# Substitutions in a minibinder against a DUF2240 family protein

The target is a DUF2240 family protein from Halobacteria, possibly a single domain of it.

Target sequence: MLSADELAGVVDLFGALSRPELSEALSELAYRRGEDPPEEIVEDAVAAFALVGFVDDGHRLFAPGPAAFPTLPEGAEDLPHILDQQPRSVDRAAVAEAAADRLRTEAACAATLGATDRAERLVDISYDLETWAALDLSGVRSRLDATLDGTN

Starting minibinder sequence: MNEEMREIFDLLMQIYEYNPDNRQSLKQVFNYAKSLVKEGKKDPDKEEEVKKELEKIIKDLKELLEILKKSN

Here is the predicted structure of the unmutated complex.
Amino acid sequence: MLSADELAGVVDLFGALSRPELSEALSELAYRRGEDPPEEIVEDAVAAFALVGFVDDGHRLFAPGPAAFPTLPEGAEDLPHILDQQPRSVDRAAVAEAAADRLRTEAACAATLGATDRAERLVDISYDLETWAALDLSGVRSRLDATLDGTN
Amino acid sequence: MNEEMREIFDLLMQIYEYNPDNRQSLKQVFNYAKSLVKEGKKDPDKEEEVKKELEKIIKDLKELLEILKKSN
């Protein structure tokens, strides 16, 4: 079973992948490892901020996110050759902006829902994102802190 | 409360346009708002509280949407 860090590692090998490209890479890797194709692993990684969806020149791509430590799984190093796909140059500012906007939306939802556990995770992700990119997310954390104080 | 729910849905769909990866969280907010309306219909003593909470959700979603517009 691939971890979120390993999924991020596969994506990192290419810089960024579209959803169909990612599905193809994962299917090939599972086949080469003698495993069943993964289910829901992409959705789980996105939910955890291990992958970030962003738009590049009108195309929706995924890149490693702030909550991942990308780790290349065994057997994945040959995927660019097997799939005949060269790594992309990634617009890091676009990835960071998408991650921040997504985090702002998740924080607003957590506050509305009173979702204390999610709010705690989002606080952690906000620090990861500030380390990863030159952003100031203190306003997001202030909102989440209010949620954590109000529900307890 | 029908007007508040319609406005909430419209705001959530506008926010969804900025990043479809928020879909599940936005759906949860909509379902929460629907549950508040159901609660208010069951207990007339809670109707004013429910309306206040729906208005707060609208205010918060409008603020979020303004932030998203400025960052793009």

All structures and binding effects here come from computation rather than experiment.

Round 1. The loop substitution Asn19Gln is predicted to diminish binding sharply. Asn19 rests against target Arg102, whereas the variant cannot be placed reliably on the target. The longer amide may fit poorly in the loop as it stands.

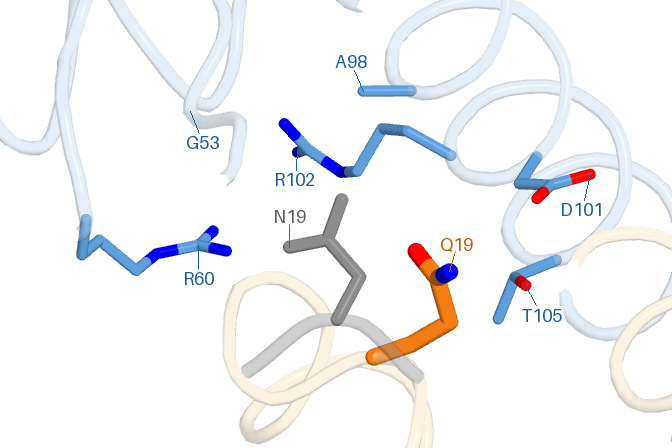
Asn19Gln near target Asp101, Arg102 and Thr105, with the old side chain gray, the new one orange and target residues blue. Only one of the repeated predictions is pictured each time, with dashes for its possible hydrogen bonds; the text follows the consensus of the predictions, so the two can differ.

Round 2. Asn22Ser, in the same loop, far outperforms the starting design in silico and becomes the parent. Serine keeps the hydrogen bond to target Glu106 but gives up contact with Thr105 and the Arg102 backbone. Binder Asn19 now hydrogen-bonds to both, suggesting that the smaller side chain makes room for it.

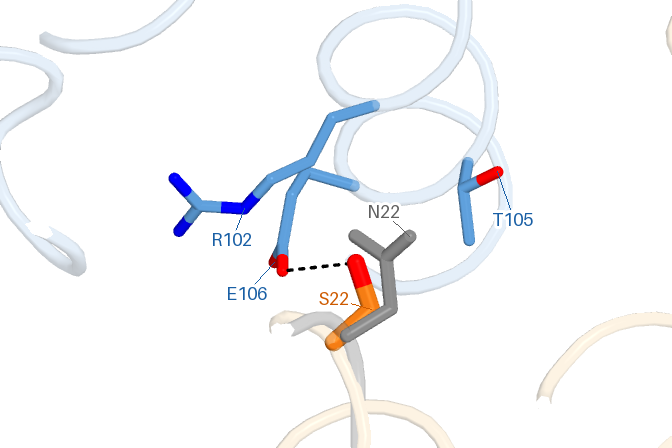
Asn22Ser with target Arg102, Thr105 and Glu106.

Round 3. Ser25Glu in helix 2 and Ser71Leu in helix 3 together have a strongly negative predicted effect. The serines hydrogen-bond to target Glu106 and Asp101, respectively, and the variant has no dependable placement. Glutamate may repel Glu106, and a leucine side chain cannot hydrogen-bond, so either could be responsible.

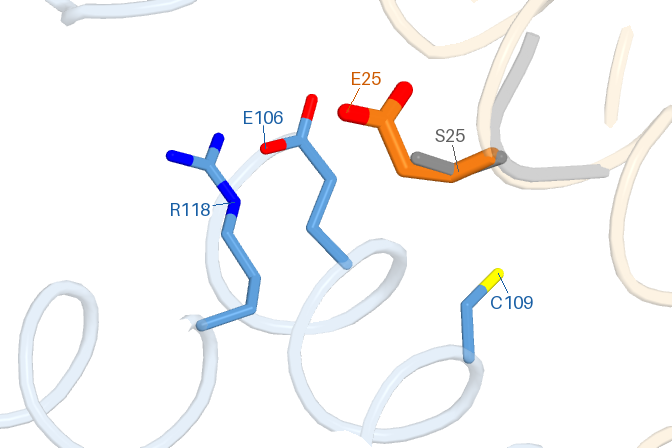
Ser25Glu with target Glu106, Cys109 and Arg118.

Round 4. With Ser25Asn, Val29Ile and Leu64Tyr, the design is much less likely to bind, by the model. In the parent, all three positions meet the target helix running from Arg104 to Leu113. Enlarging them may crowd this surface, but the variant's position is too uncertain to tell.

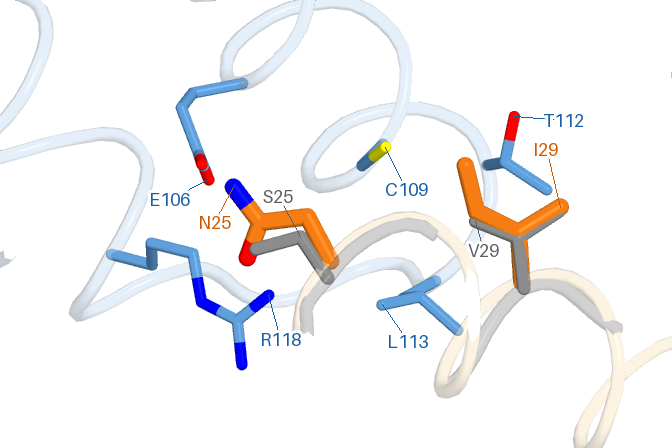
Val29Ile and Ser25Asn, overlaid on the parent's pose, with target Glu106, Cys109, Thr112 and Leu113.

Round 5. Leu64Trp, in helix 3, underperforms by a wide margin in silico. Leucine lies against target Arg104 and Thr105; tryptophan leaves Thr105 and reaches Ala107, Ala108 and Arg143. Binder Asn19 loses its hydrogen bonds and binder Tyr32 leaves target Thr112, so despite its new contacts the bulky ring appears to shift the whole interface.

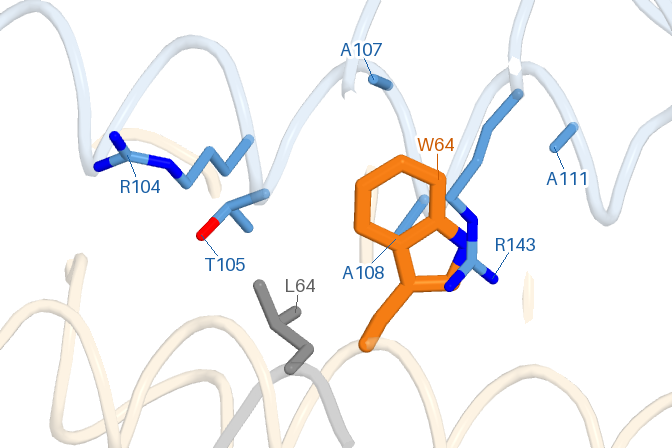
Leu64Trp with target Arg104, Thr105, Ala108 and Arg143.

Round 6. The predicted effect of Asp21Ala, in the loop, is strongly negative. Aspartate forms a salt bridge with target Arg60 and touches Val46 and Arg102. Alanine retains only the Arg102 contact, and binder Pro20 also parts from Arg60. The charge pair probably anchors the loop.

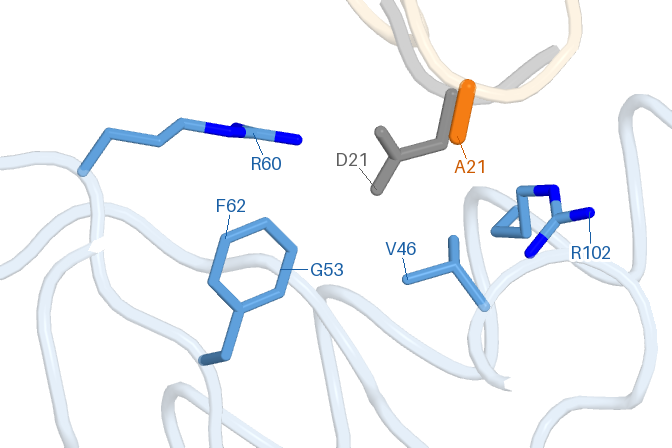
Asp21Ala with target Val46, Arg60 and Arg102.

Round 7. Gly40Ala and Ser71His are together predicted to boost binding, and both are carried forward. Near the end of helix 3, histidine preserves the hydrogen bond to target Asp101 and adds packing and a hydrogen bond with Arg104. Position 40 makes no lasting target contact, although alanine may stabilize helix 2. Either substitution could supply the gain.

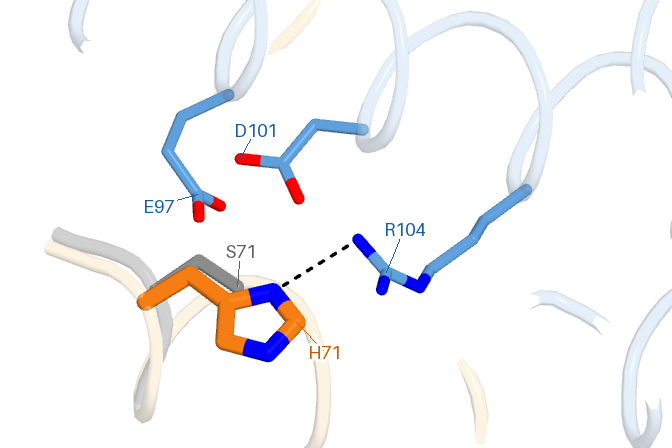
Ser71His with target Glu97, Asp101 and Arg104.

Round 8. Asp60Gly makes the design far less likely to bind, by the model. The salt bridge from helix 3 to target Arg143 gives way to a glancing contact. Losing the charge probably matters, and flexible glycine may also loosen the helix.

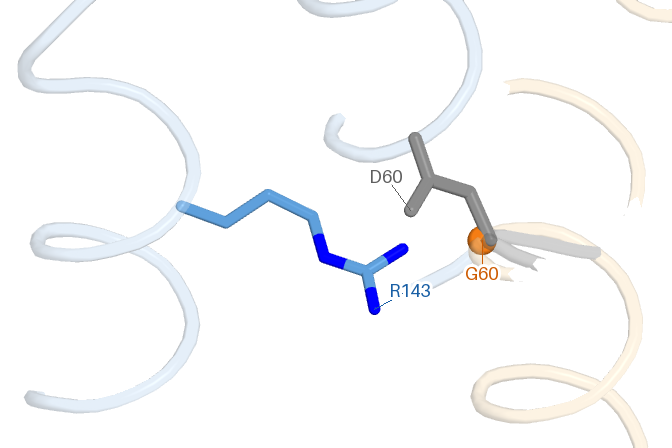
Asp60Gly with target Arg143.

Round 9. Combining Asp21Ile with Ser25Tyr has a large negative predicted effect. No reliable complex emerges. Isoleucine cannot replace the salt bridge to target Arg60, and tyrosine may be too large for serine's place beside target Glu106 and Cys109.

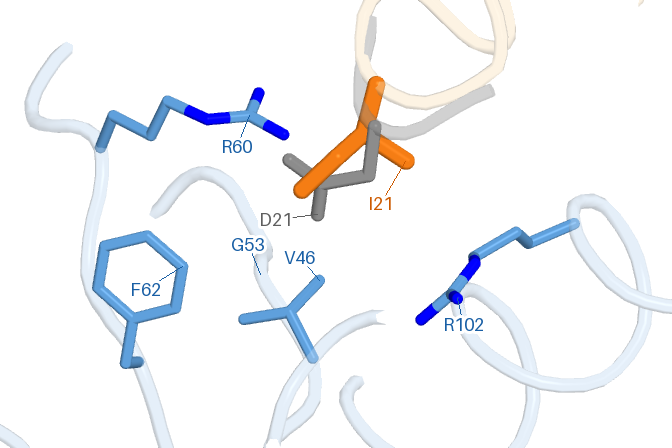
Asp21Ile with target Val46, Arg60 and Arg102.

Round 10. Glu55Arg, a charge reversal in helix 3, underperforms the parent in silico. Neither side chain touches the target consistently, so the contacts do not explain the result.

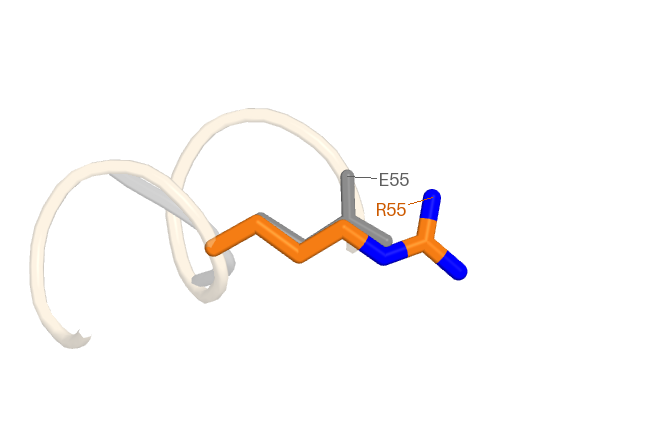
Glu55Arg, with no target residue near enough to be drawn.

Round 11. Asp21Asn is predicted to diminish binding greatly. Asparagine still touches target Val46 but loses the Arg60 salt bridge and the packing against Arg102, which binder Asn19 also loses. Because the amide nearly matches aspartate in size, this result and round 6 point to the negative charge as the important feature.

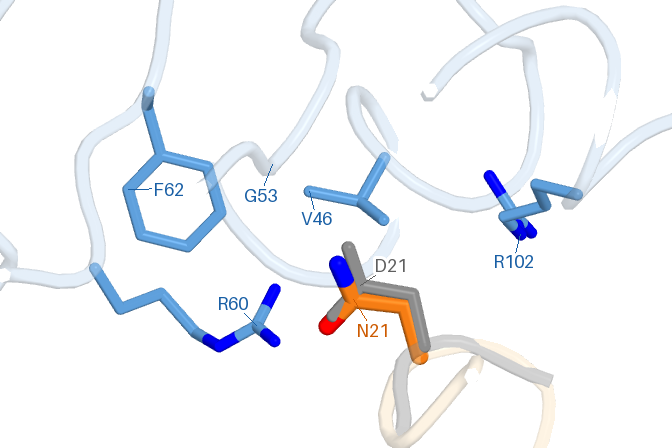
Asp21Asn with target Val46, Arg60 and Arg102.

Round 12. For Leu68Tyr, in helix 3, the predicted effect is strongly negative. Tyrosine keeps leucine's contact with target Asp101 and adds hydrogen bonds to its backbone and to Thr105. However, binder Asn19 loses packing against target Arg102 and Thr105, as does binder Leu26 against target Cys109. The larger ring seems to gain local bonds at the expense of fit elsewhere.

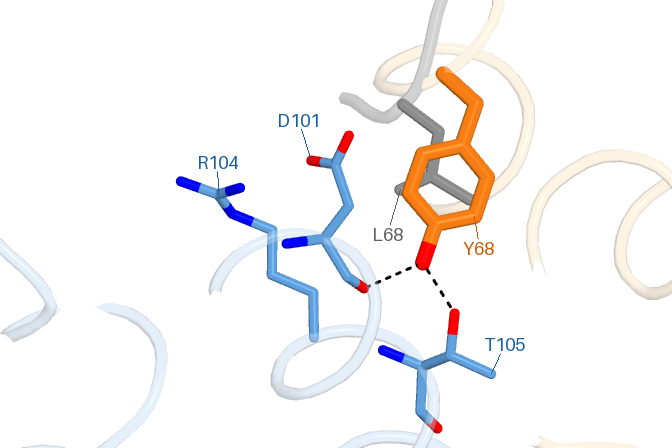
Leu68Tyr with target Asp101, Arg104 and Thr105.

Round 13. The variant carrying Asn19Ala, Ile57Thr and Asp60Ser greatly underperforms in silico. Ala19 loses the hydrogen bonds to target Arg102 and Thr105, Thr57 only grazes target Thr112, and Ser60 reduces the salt bridge with target Arg143 to a hydrogen bond. New contacts elsewhere apparently fail to compensate, and no single substitution can be blamed.

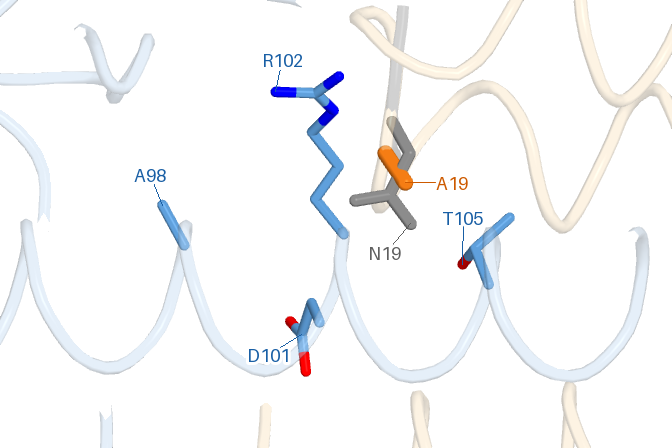
Asn19Ala with target Asp101, Arg102 and Thr105.

Round 14. Ser22Asp leaves the design less likely to bind, by the model. Aspartate gains a salt bridge with target Arg102 but puts a negative charge beside Glu106, serine's former hydrogen-bond partner. Binder Asn19 also loses its bond to the Arg102 backbone. Repulsion and crowding plausibly outweigh the new charge pair.

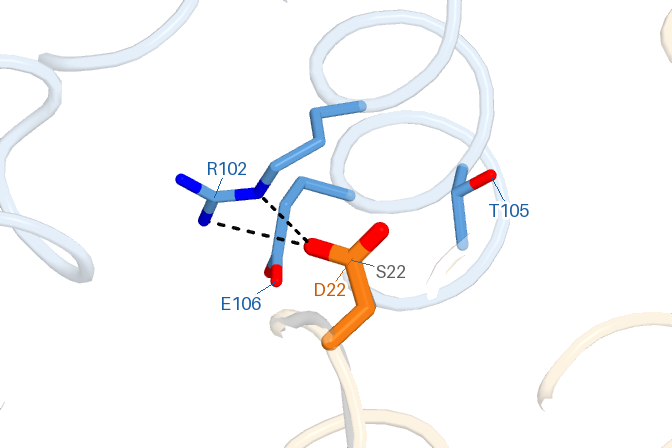
Ser22Asp with target Arg102, Thr105 and Glu106.

Round 15. The reversion Ser22Asn is predicted to diminish binding. Asparagine reclaims target Thr105 and the Arg102 backbone, while binder Asn19 loses its bonds there and turns to target Arg60. Both larger residues tried at position 22 thus seem to compete with Asn19.

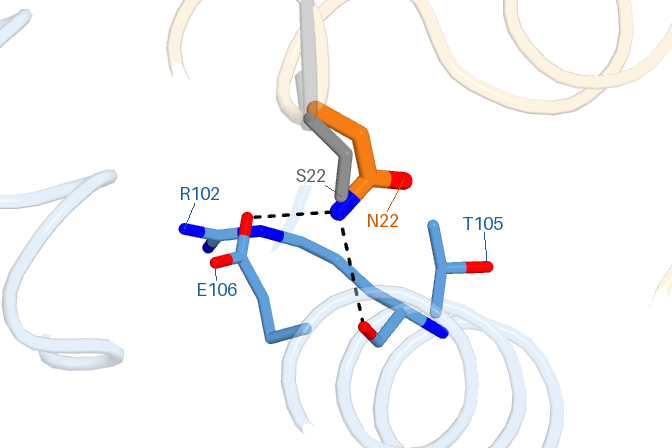
Ser22Asn with target Arg102, Thr105 and Glu106.

Round 16. Asn19Gln, Gln24Pro and Lys38Glu together have a positive predicted effect, and all enter the parent. Gln19 lies against target Asp101, Arg102 and Thr105 without asparagine's hydrogen bonds, and binder Gln28 loses its bond to target Arg118. Positions 24 and 38, in helix 2, make no persistent target contact, so the contacts leave the gain unexplained. The contrast with round 1 suggests that tolerance of Gln19 depends on the surrounding sequence.

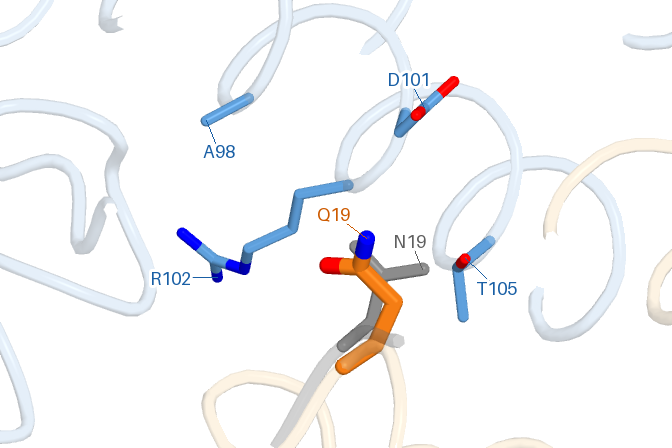
Asn19Gln with target Asp101, Arg102 and Thr105.

Round 17. With Gln28Ala, Ile57Leu and His71Trp, the design underperforms in silico. Ala28 still touches target Leu113, but Leu57 hardly reaches target Thr112, and Trp71 trades the hydrogen bond to target Asp101 for packing against Arg104. Binder Asp60 also loses its salt bridge to target Arg143. Any of these losses could contribute.

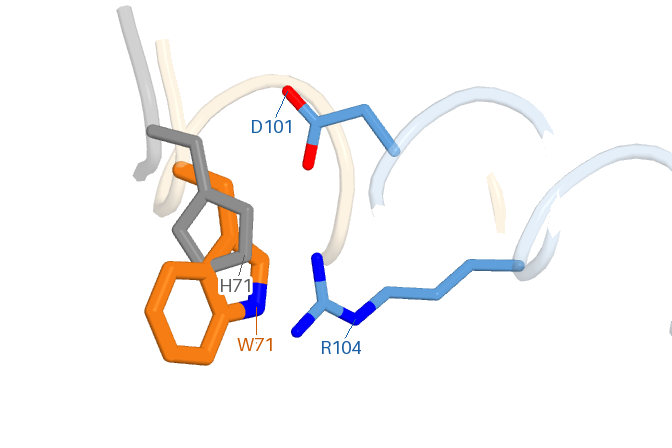
His71Trp with target Asp101 and Arg104.

Round 18. The reversion Gln19Asn has an essentially neutral predicted effect, and the parent keeps Gln19. Asparagine restores the hydrogen bonds to target Thr105 and the Arg102 backbone while giving up contact with Asp101. Since the two amides perform alike here, the gain in round 16 probably comes from Gln24Pro, Lys38Glu or both.

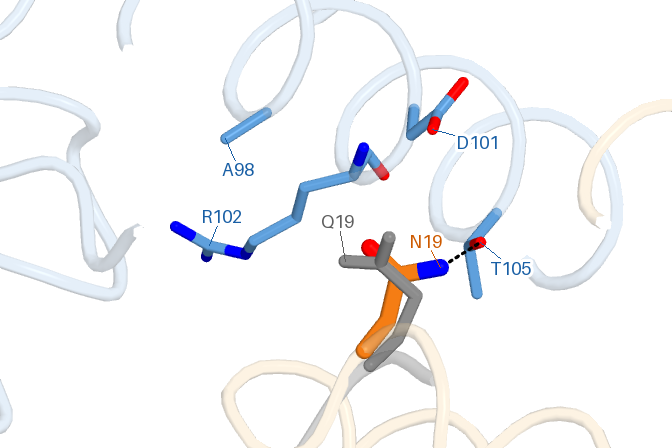
Gln19Asn with target Asp101, Arg102 and Thr105.

Round 19. Gln19His is predicted to diminish binding. Histidine keeps glutamine's packing partners and adds hydrogen bonds to target Thr105 and the Asp101 backbone. These contacts do not account for the decline.

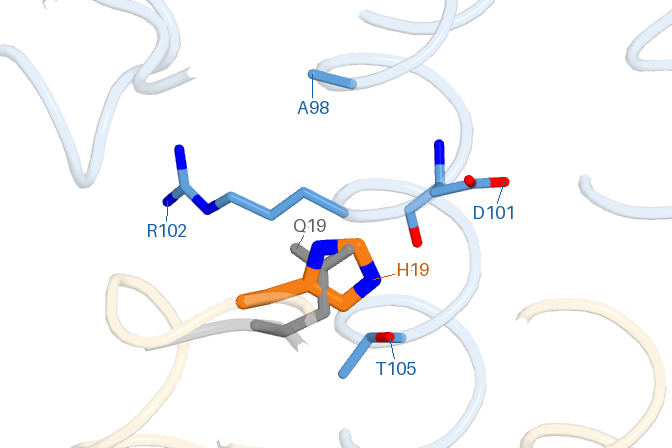
Gln19His with target Asp101, Arg102 and Thr105.

The best design is that of round 16, carrying Asn19Gln, Asn22Ser, Gln24Pro, Lys38Glu, Gly40Ala and Ser71His. It far outperforms the starting design in silico, and its interface is predicted with confidence.

Final sequence: MNEEMREIFDLLMQIYEYQPDSRPSLKQVFNYAKSLVEEAKKDPDKEEEVKKELEKIIKDLKELLEILKKHN

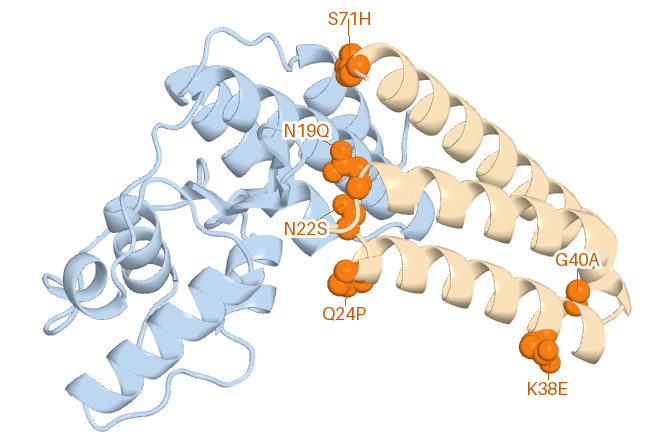
The final complex, with the target pale blue, the binder pale orange and side chains that differ from the start as orange spheres.

Against this target, the predictions favor aspartates at binder positions 21 and 60, paired with target Arg60 and Arg143. They favor a small serine at 22, hydrogen-bonded to target Glu106, and an amide at 19 beside target Arg102 and Thr105, with glutamine matching asparagine only in the later background. Binder Ser25 and His71 supply hydrogen bonds to target Glu106 and Asp101, although those positions change only in combination with others. Binder Val29, Tyr32 and Ile57 provide hydrophobic cover for the target patch of Cys109, Thr112 and Leu113, while medium-sized leucines at 64 and 68 meet target Thr105 and Asp101.

The predictions disfavor removing either aspartate's charge, placing acidic or larger residues beside target Glu106, and putting large aromatics at binder positions 64 or 68. Extra contacts alone do not ensure better predicted binding, and binder positions away from the interface can move it in either direction.